Changing a Nanobody at Its Interface with Acylphosphatase

The target was an acylphosphatase from Alphaproteobacteria: MPETAIHVYIEGRVQGVWFRGWTQKQAVKLGLSGWVRNLSDGRVEAVFAGEPAKVDTMLSLCRKGPPLARVDNITTSETDAPAGAGFETRPTT

The starting binder was a nanobody of 113 residues: QVQLVESGGGLVQPGRSLRLSCAASGYISTFFRMAWYRQAPGKQRELVASIFDNGLPEYADSVKGRFTISRDNGKNTVYLQMNSLKPEDTAVYYCNVGWHGYWGQGTQVTVSS

The predicted pose of the binder on its target:
Amino acid sequence: MPETAIHVYIEGRVQGVWFRGWTQKQAVKLGLSGWVRNLSDGRVEAVFAGEPAKVDTMLSLCRKGPPLARVDNITTSETDAPAGAGFETRPTT
Amino acid sequence: QVQLVESGGGLVQPGRSLRLSCAASGYISTFFRMAWYRQAPGKQRELVASIFDNGLPEYADSVKGRFTISRDNGKNTVYLQMNSLKPEDTAVYYCNVGWHGYWGQGTQVTVSS
Repeated sequence: MPETAIHVYIEGRVQGVWFRGWTQKQAVKLGLSGWVRNLSDGRVEAVFAGEPAKVDTMLSLCRKGPPLARVDNITTSETDAPAGAGFETRPTT
Repeated sequence: QVQLVESGGGLVQPGRSLRLSCAASGYISTFFRMAWYRQAPGKQRELVASIFDNGLPEYADSVKGRFTISRDNGKNTVYLQMNSLKPEDTAVYYCNVGWHGYWGQGTQVTVSS
């Protein structure tokens, strides 16, 4: 089955609110691979890869985010699935 | 398993309108993105319009101002209102949900004198 891989930028009050840890937890529950990181400009960046419906669900969850977050915008684009299994947190860049 | 049922295609004269509908069944949550694509003979499938769960649409340049995408989240249904149809809009139109994961069977739209 072909996987879907979606690259996202998430804007708003999304840093300092446990967004990355929350994202990793949700992605693992959904069986998704990929990664999440903070950007120095205040955005969160991620790639979600896996079963298309599960990727779509993950993006819907990101619309709300963790309890302390305020998500103002999500920018999406299609990408290639990252190498490797699992979902990781990457260093801030 | 998600099933997509498209309707609303047909043969119309230039300048007329059609409204496409696509209902998704077998899925219990709201899709983040729903979209319409089209494929004309001898051409690659192209995005026509997409709409996110918050109602924000995106359109191909060739249809801006003439087509309007909308959705009813309660029915998991996406619509495409096609106004001012041109012969160049002739194609099979496909409903898509879940980022290329689920496709309808397609509905033919033919715009001809």

The site combined a target helix, bearing P52, A53, D56, L59, S60 and R63, with neighbouring strands bearing I6, I74 and T76. All complexes were computer models, and all outcomes were predicted from them rather than measured. Numbering runs sequentially along each chain, without an antibody scheme, and residues belong to the binder unless marked as the target's. Each candidate was compared with the reference, the best design up to that point.

The first candidate was H100G+G101A, in CDR3. H100 had hydrogen-bonded to and rested against target E78, while G101 grazed target P52. The change was predicted to hold the target more tightly, and it became the reference. The E78 contacts disappeared and F31 eased away from target D56, but A101 now packed against target P52 and A53. A methyl group plausibly suited this small nonpolar patch, though either change could have contributed.

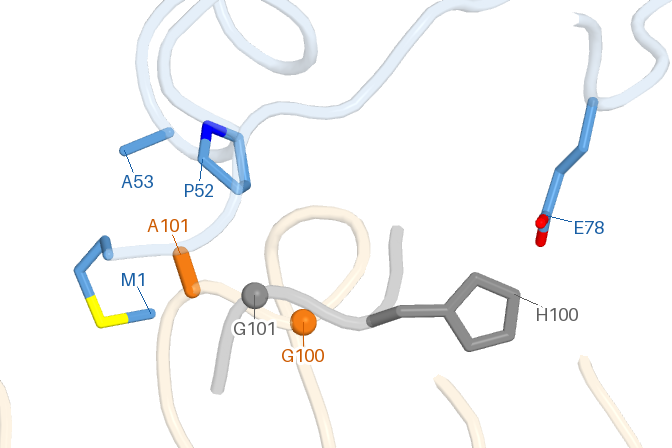
H100G+G101A near target P52, A53 and E78, with old side chains gray, new ones orange and target residues blue. The close-ups each come from a single predicted structure, whose polar contacts are dashed; the description keeps to bonds found in a majority of the models.

F31L+N54I+G98R touched all three loops. F31 in CDR1 had brushed target D56 and S60, N54 in CDR2 lay against target R63, and G98 in CDR3 skimmed target P52, A53 and D56. In the model, it appeared to impair binding severely. No reliable pose emerged. Arginine may have crowded the helix, or isoleucine may have been a poor neighbour for charged R63.

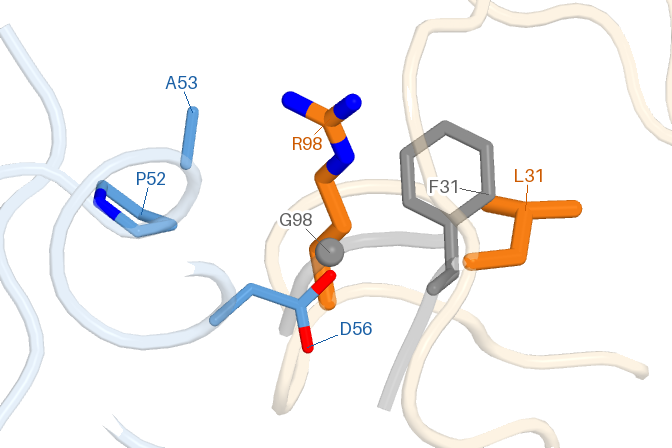
G98R and F31L near target P52, A53 and D56.

In T30S+G55R, T30 had lightly touched target S60, and G55 had no lasting contact. The interface was predicted to become much weaker. R55 hydrogen-bonded to target T76 and F31 regained target D56, but target R63 lost its salt bridge with D53 and its packing with F32. The new contacts apparently could not repay those losses.

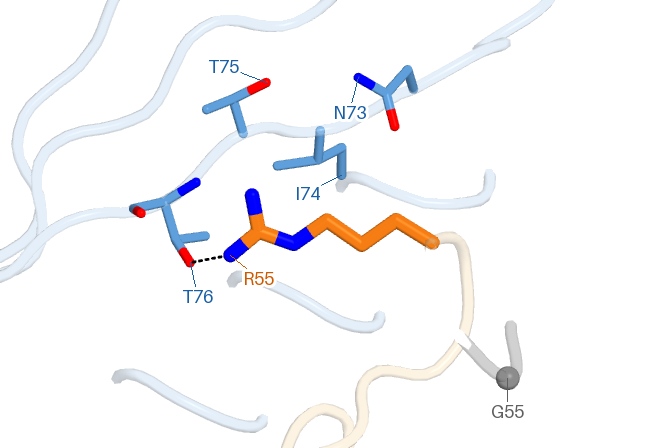
G55R near target N73, I74, T75 and T76, with the old binder laid onto the new pose.

D53Y+N54D altered the CDR2 residues facing target R63, where D53 had formed the salt bridge and N54 had packed. The predicted verdict was a greatly impaired binder. Its placement was uncertain, suggesting that a negative charge moved one position along could not replace the original pairing.

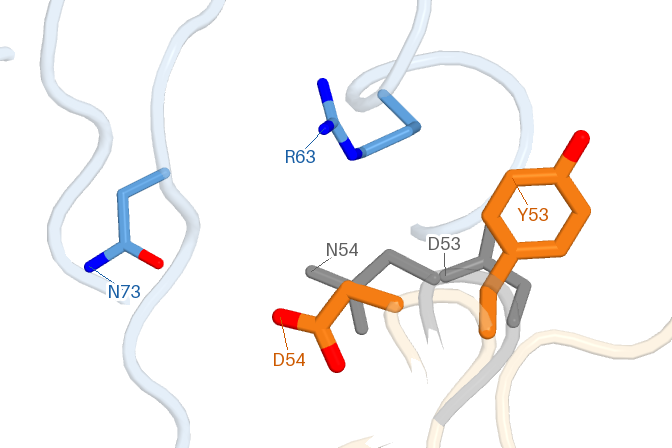
D53Y+N54D near target R63 and N73.

Next came F32V+G98S+Y102T. F32 had made a backbone hydrogen bond to target D56 and lain against target L59, R63, I74 and T76. G98 sat near the helix, and Y102 rested on target A53. The target was expected to be held far more weakly, and no convincing complex formed. Valine probably could not span the surface between helix and strand as the ring had.

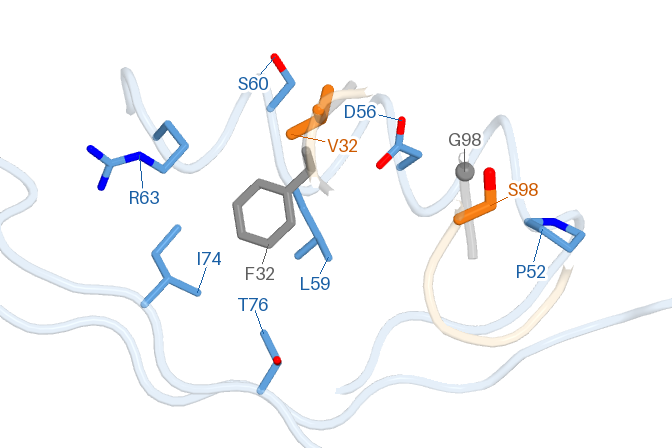
F32V and G98S near target P52, D56, L59, R63, I74 and T76.

T30I+R33D replaced T30, at the edge of target S60, and R33, which made a backbone hydrogen bond to target D56. It appeared to damage predicted binding badly, leaving no dependable pose. A backbone bond can survive substitution, but a new carboxylate near D56 may have been repelled.

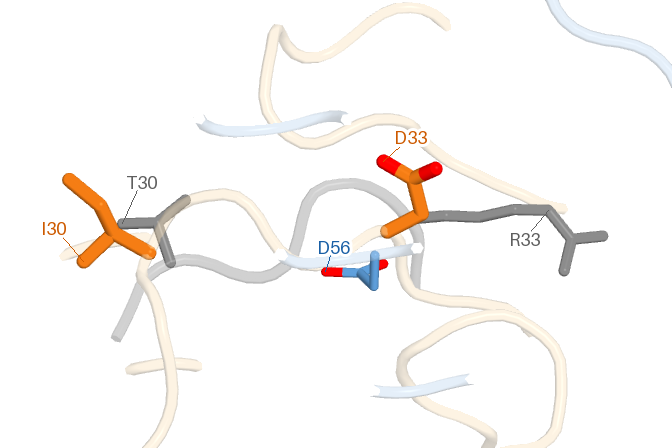
T30I+R33D near target D56, with the variant laid onto the earlier pose.

R33Y+N54G+W99E changed R33 at target D56, N54 at target R63, and W99, whose ring lay on target I6, D56, L59 and T76. The computed interface became far weaker, with no settled arrangement. Glutamate at 99 would have put a charge against hydrophobic residues and beside another acid, a likely penalty among several.

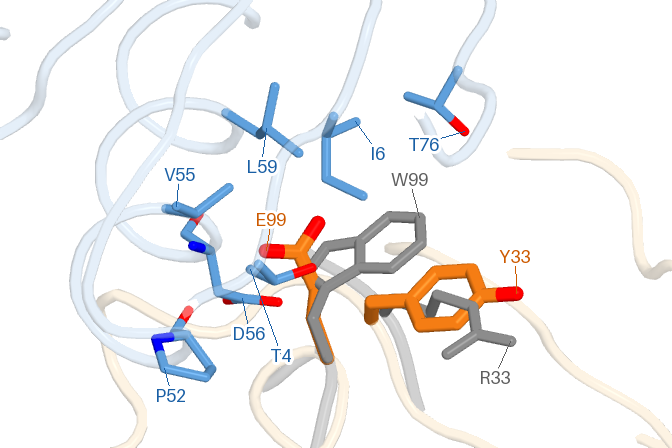
W99E and R33Y near target I6, D56, L59 and T76, with the variant laid onto the earlier pose.

F32E+Y102F exchanged the ring lying over target L59 and I74 and removed the hydroxyl from the tyrosine on target A53. The prediction was a much poorer binder, which could not be placed reliably. Burying glutamate on a nonpolar surface seemed the likelier cause.

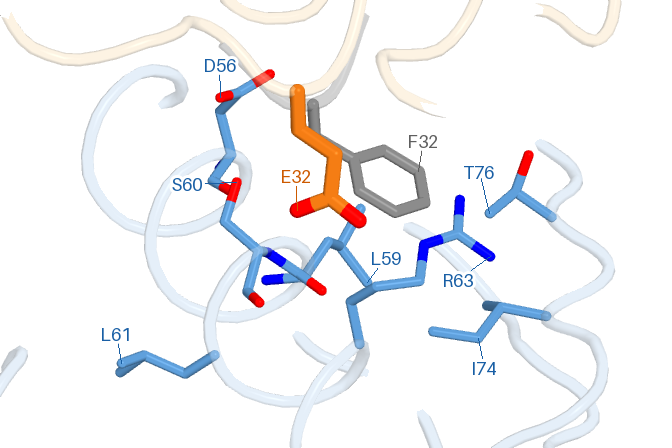
F32E near target D56, L59, R63 and I74, with the variant laid onto the earlier pose.

F31I+F32Y+G98F involved the lightly touching F31 and G98 and the closely packed F32. The target was predicted to be held more weakly. F98 packed on target P52, A53 and D56, Y27 reached target A53, and W99 reached target T4. Y32 hydrogen-bonded to target R63 but left target I74 and T76. Meanwhile R33 and W99 lost target D56, and A101 lost target A53. The added bulk seemed to have displaced useful contacts in making new ones.

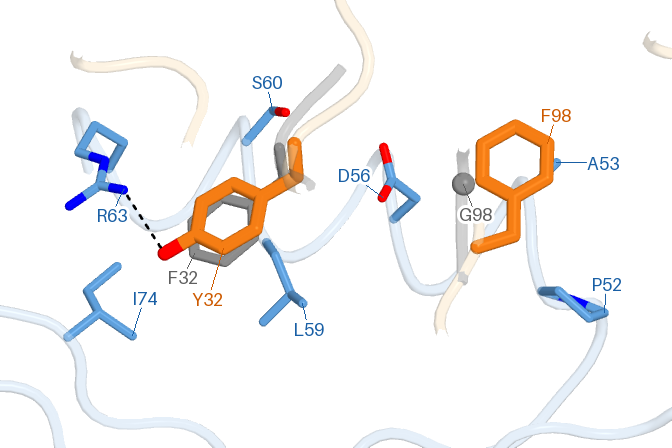
F32Y and G98F near target P52, A53, D56, L59, R63 and I74.

In F31M+A101G, F31 had brushed target D56 and S60, and A101 had packed on target P52 and A53. Modelled binding appeared to suffer greatly. M31 touched much as F31 had, whereas G101 only grazed P52. This supported a role for the alanine methyl, although an effect of methionine could not be excluded.

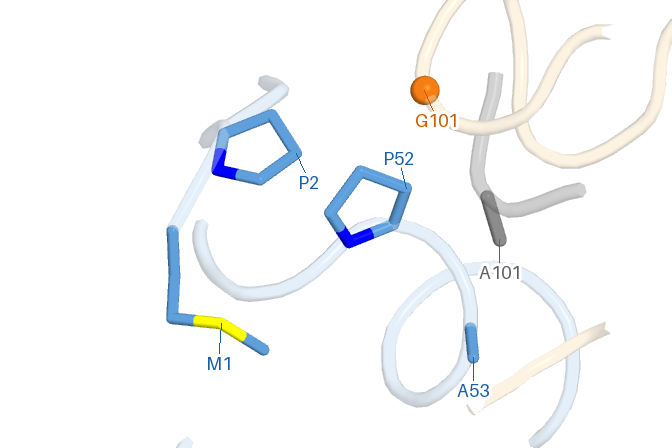
A101G near target P52 and A53.

F31S+F32L replaced both CDR1 rings, one skirting the helix and the other reaching across to target I74 and T76. The interface was predicted to weaken sharply, and no trustworthy pose was found. Leucine kept position 32 hydrophobic, so the ring's size and flat shape may also have mattered.

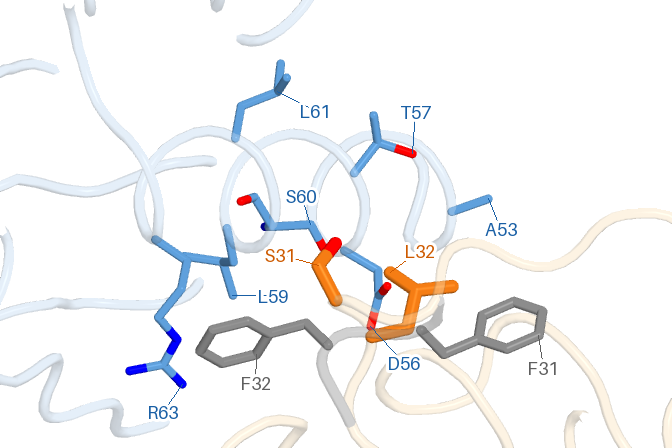
F31S+F32L near target D56, L59, S60 and R63, with the variant laid onto the earlier pose.

D53E+Y102F lengthened the acid paired with target R63 and trimmed the tyrosine on target A53. The computed verdict was a far worse binder. Yet E53 kept the salt bridge and also packed on R63, while F102 still lay on A53. The contacts did not explain the loss.

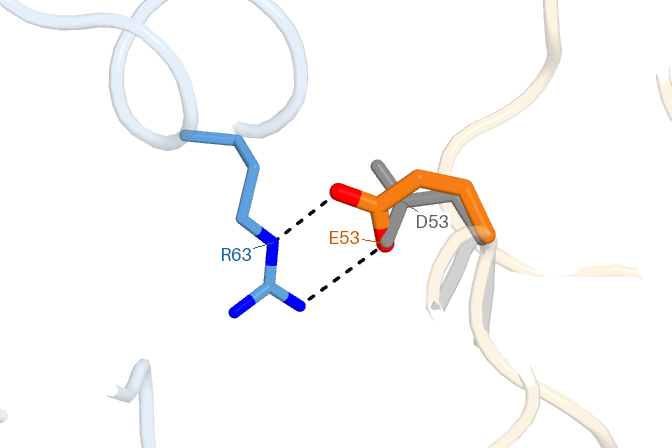
D53E beside target R63.

F52T+E58N lay in CDR2, where F52 had only brushed target R63 and T76, and E58 made no persistent contact. The target was predicted to be held more tightly, and this candidate became the reference. T52 still grazed R63, N58 stayed clear, and Y102 loosened from target A53, but N54 gained a hydrogen bond to R63. Removing the nearby ring may have let the loop settle against the arginine, though the changes were not tested separately.

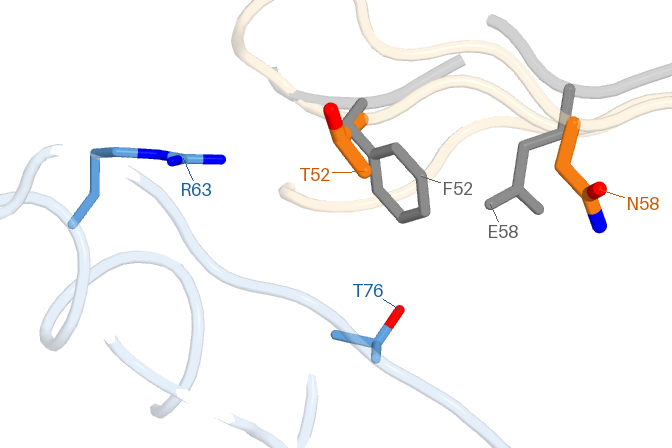
F52T+E58N with target R63 and T76.

F31K+F32Y changed F31, beside target D56 and S60, and F32, now resting on target L59, I74 and T76. It appeared to impair predicted binding heavily, and the complex was poorly defined. Y32 had allowed a pose earlier, so lysine may have added to the harm despite the acid nearby.

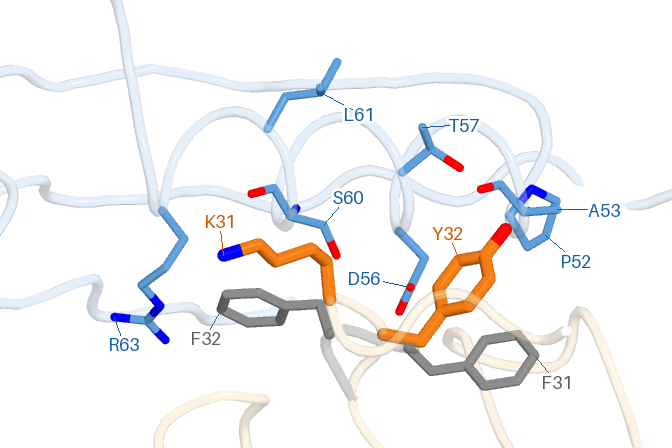
F31K+F32Y near target D56, S60 and R63, with the variant laid onto the earlier pose.

In G98L+Y102L, both old residues had touched the start of the helix only lightly. The modelled interface became neither stronger nor weaker, and the reference was kept. L98 packed on target A53 and D56, but L102 made no lasting contact, R33 lost its bond to D56, and A101 left A53. As with F98, filling this space seemed to trade one contact for another.

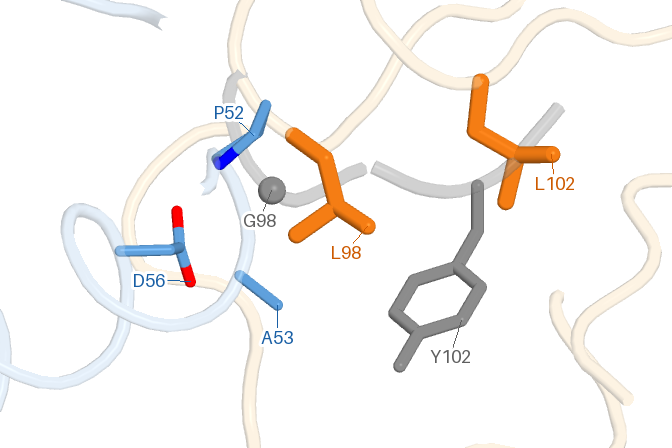
G98L+Y102L near target P52, A53 and D56.

S29G+L56G+W99F changed two residues without stable contacts, along with W99, which covered target I6, D56, L59 and T76. The predicted verdict was an improved binder, and it became the reference. F99 kept I6, D56 and L59 but gave up T76, and neither glycine engaged the target steadily. The smaller ring may have fitted better, or the glycines may have relaxed their loops; the contacts alone did not account for the gain.

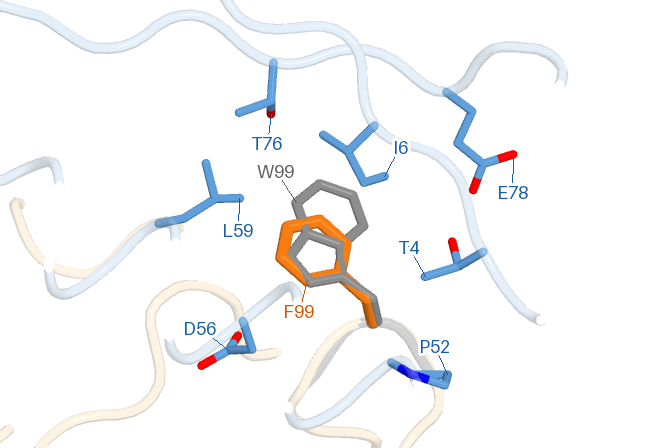
W99F near target I6, D56, L59 and T76.

F32K+G98R replaced the ring on target L59, I74 and T76 and the glycine near target P52, A53 and D56. The target was expected to be held much more weakly, and no credible pose resulted. Any attraction to D56 was probably outweighed by setting long, charged side chains against nonpolar surface.

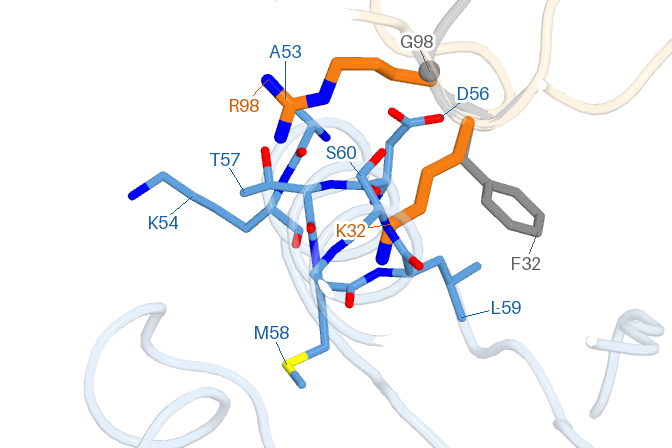
F32K+G98R near target A53, D56 and L59, with the variant laid onto the earlier pose.

G98R+Y102F changed the glycine by the helix and the tyrosine, which again lay on target A53. Predicted binding appeared to fall steeply, and the binder found no clear position. F102 had permitted a pose before, whereas R98 never had, making arginine the likelier cause.

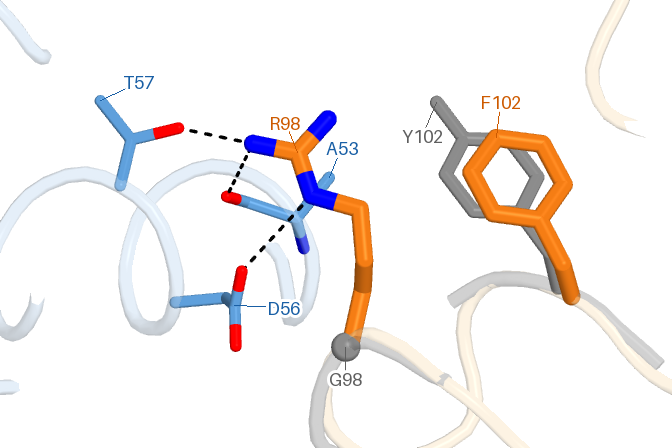
G98R+Y102F near target A53, D56 and T57.

The best design carried S29G+F52T+L56G+E58N+W99F+H100G+G101A. It was predicted to bind far better than the starting nanobody, with a confidently modelled interface: QVQLVESGGGLVQPGRSLRLSCAASGYIGTFFRMAWYRQAPGKQRELVASITDNGGPNYADSVKGRFTISRDNGKNTVYLQMNSLKPEDTAVYYCNVGFGAYWGQGTQVTVSS

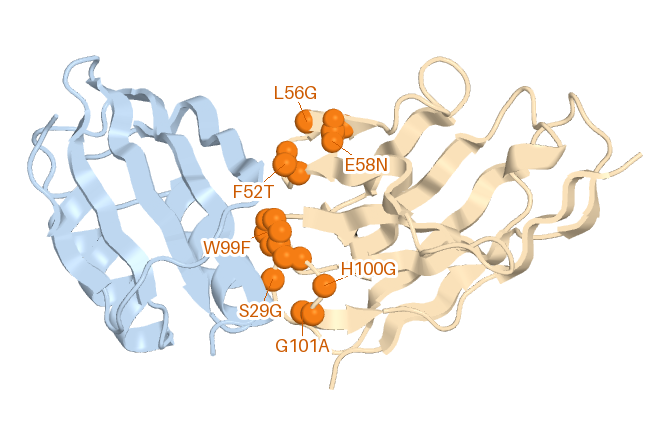
The final complex, with the target pale blue, the binder pale orange and side chains that differ from the start shown as orange spheres.

The predictions favored phenylalanine at 32, over target L59, I74 and T76, and an aromatic ring at 99, over target I6 and L59, with phenylalanine in the best design. They favored alanine at 101 against target P52 and A53, and aspartate at 53 with asparagine at 54 to engage target R63. Backbone hydrogen bonds from F32 and R33 to target D56, and from T30 to target S60, ran along the helix, flanked by F31 and Y102.

The predictions disfavored charge at 32 or 99, an acid at 33, arginine at 98, and disturbance of the pairing with target R63. Every candidate that replaced F31 or F32 fared worse, and enlarging G98 brought no net gain. Because changes always came in groups, these preferences remain inferences, but together they favored keeping the central contacts and using small side chains around them.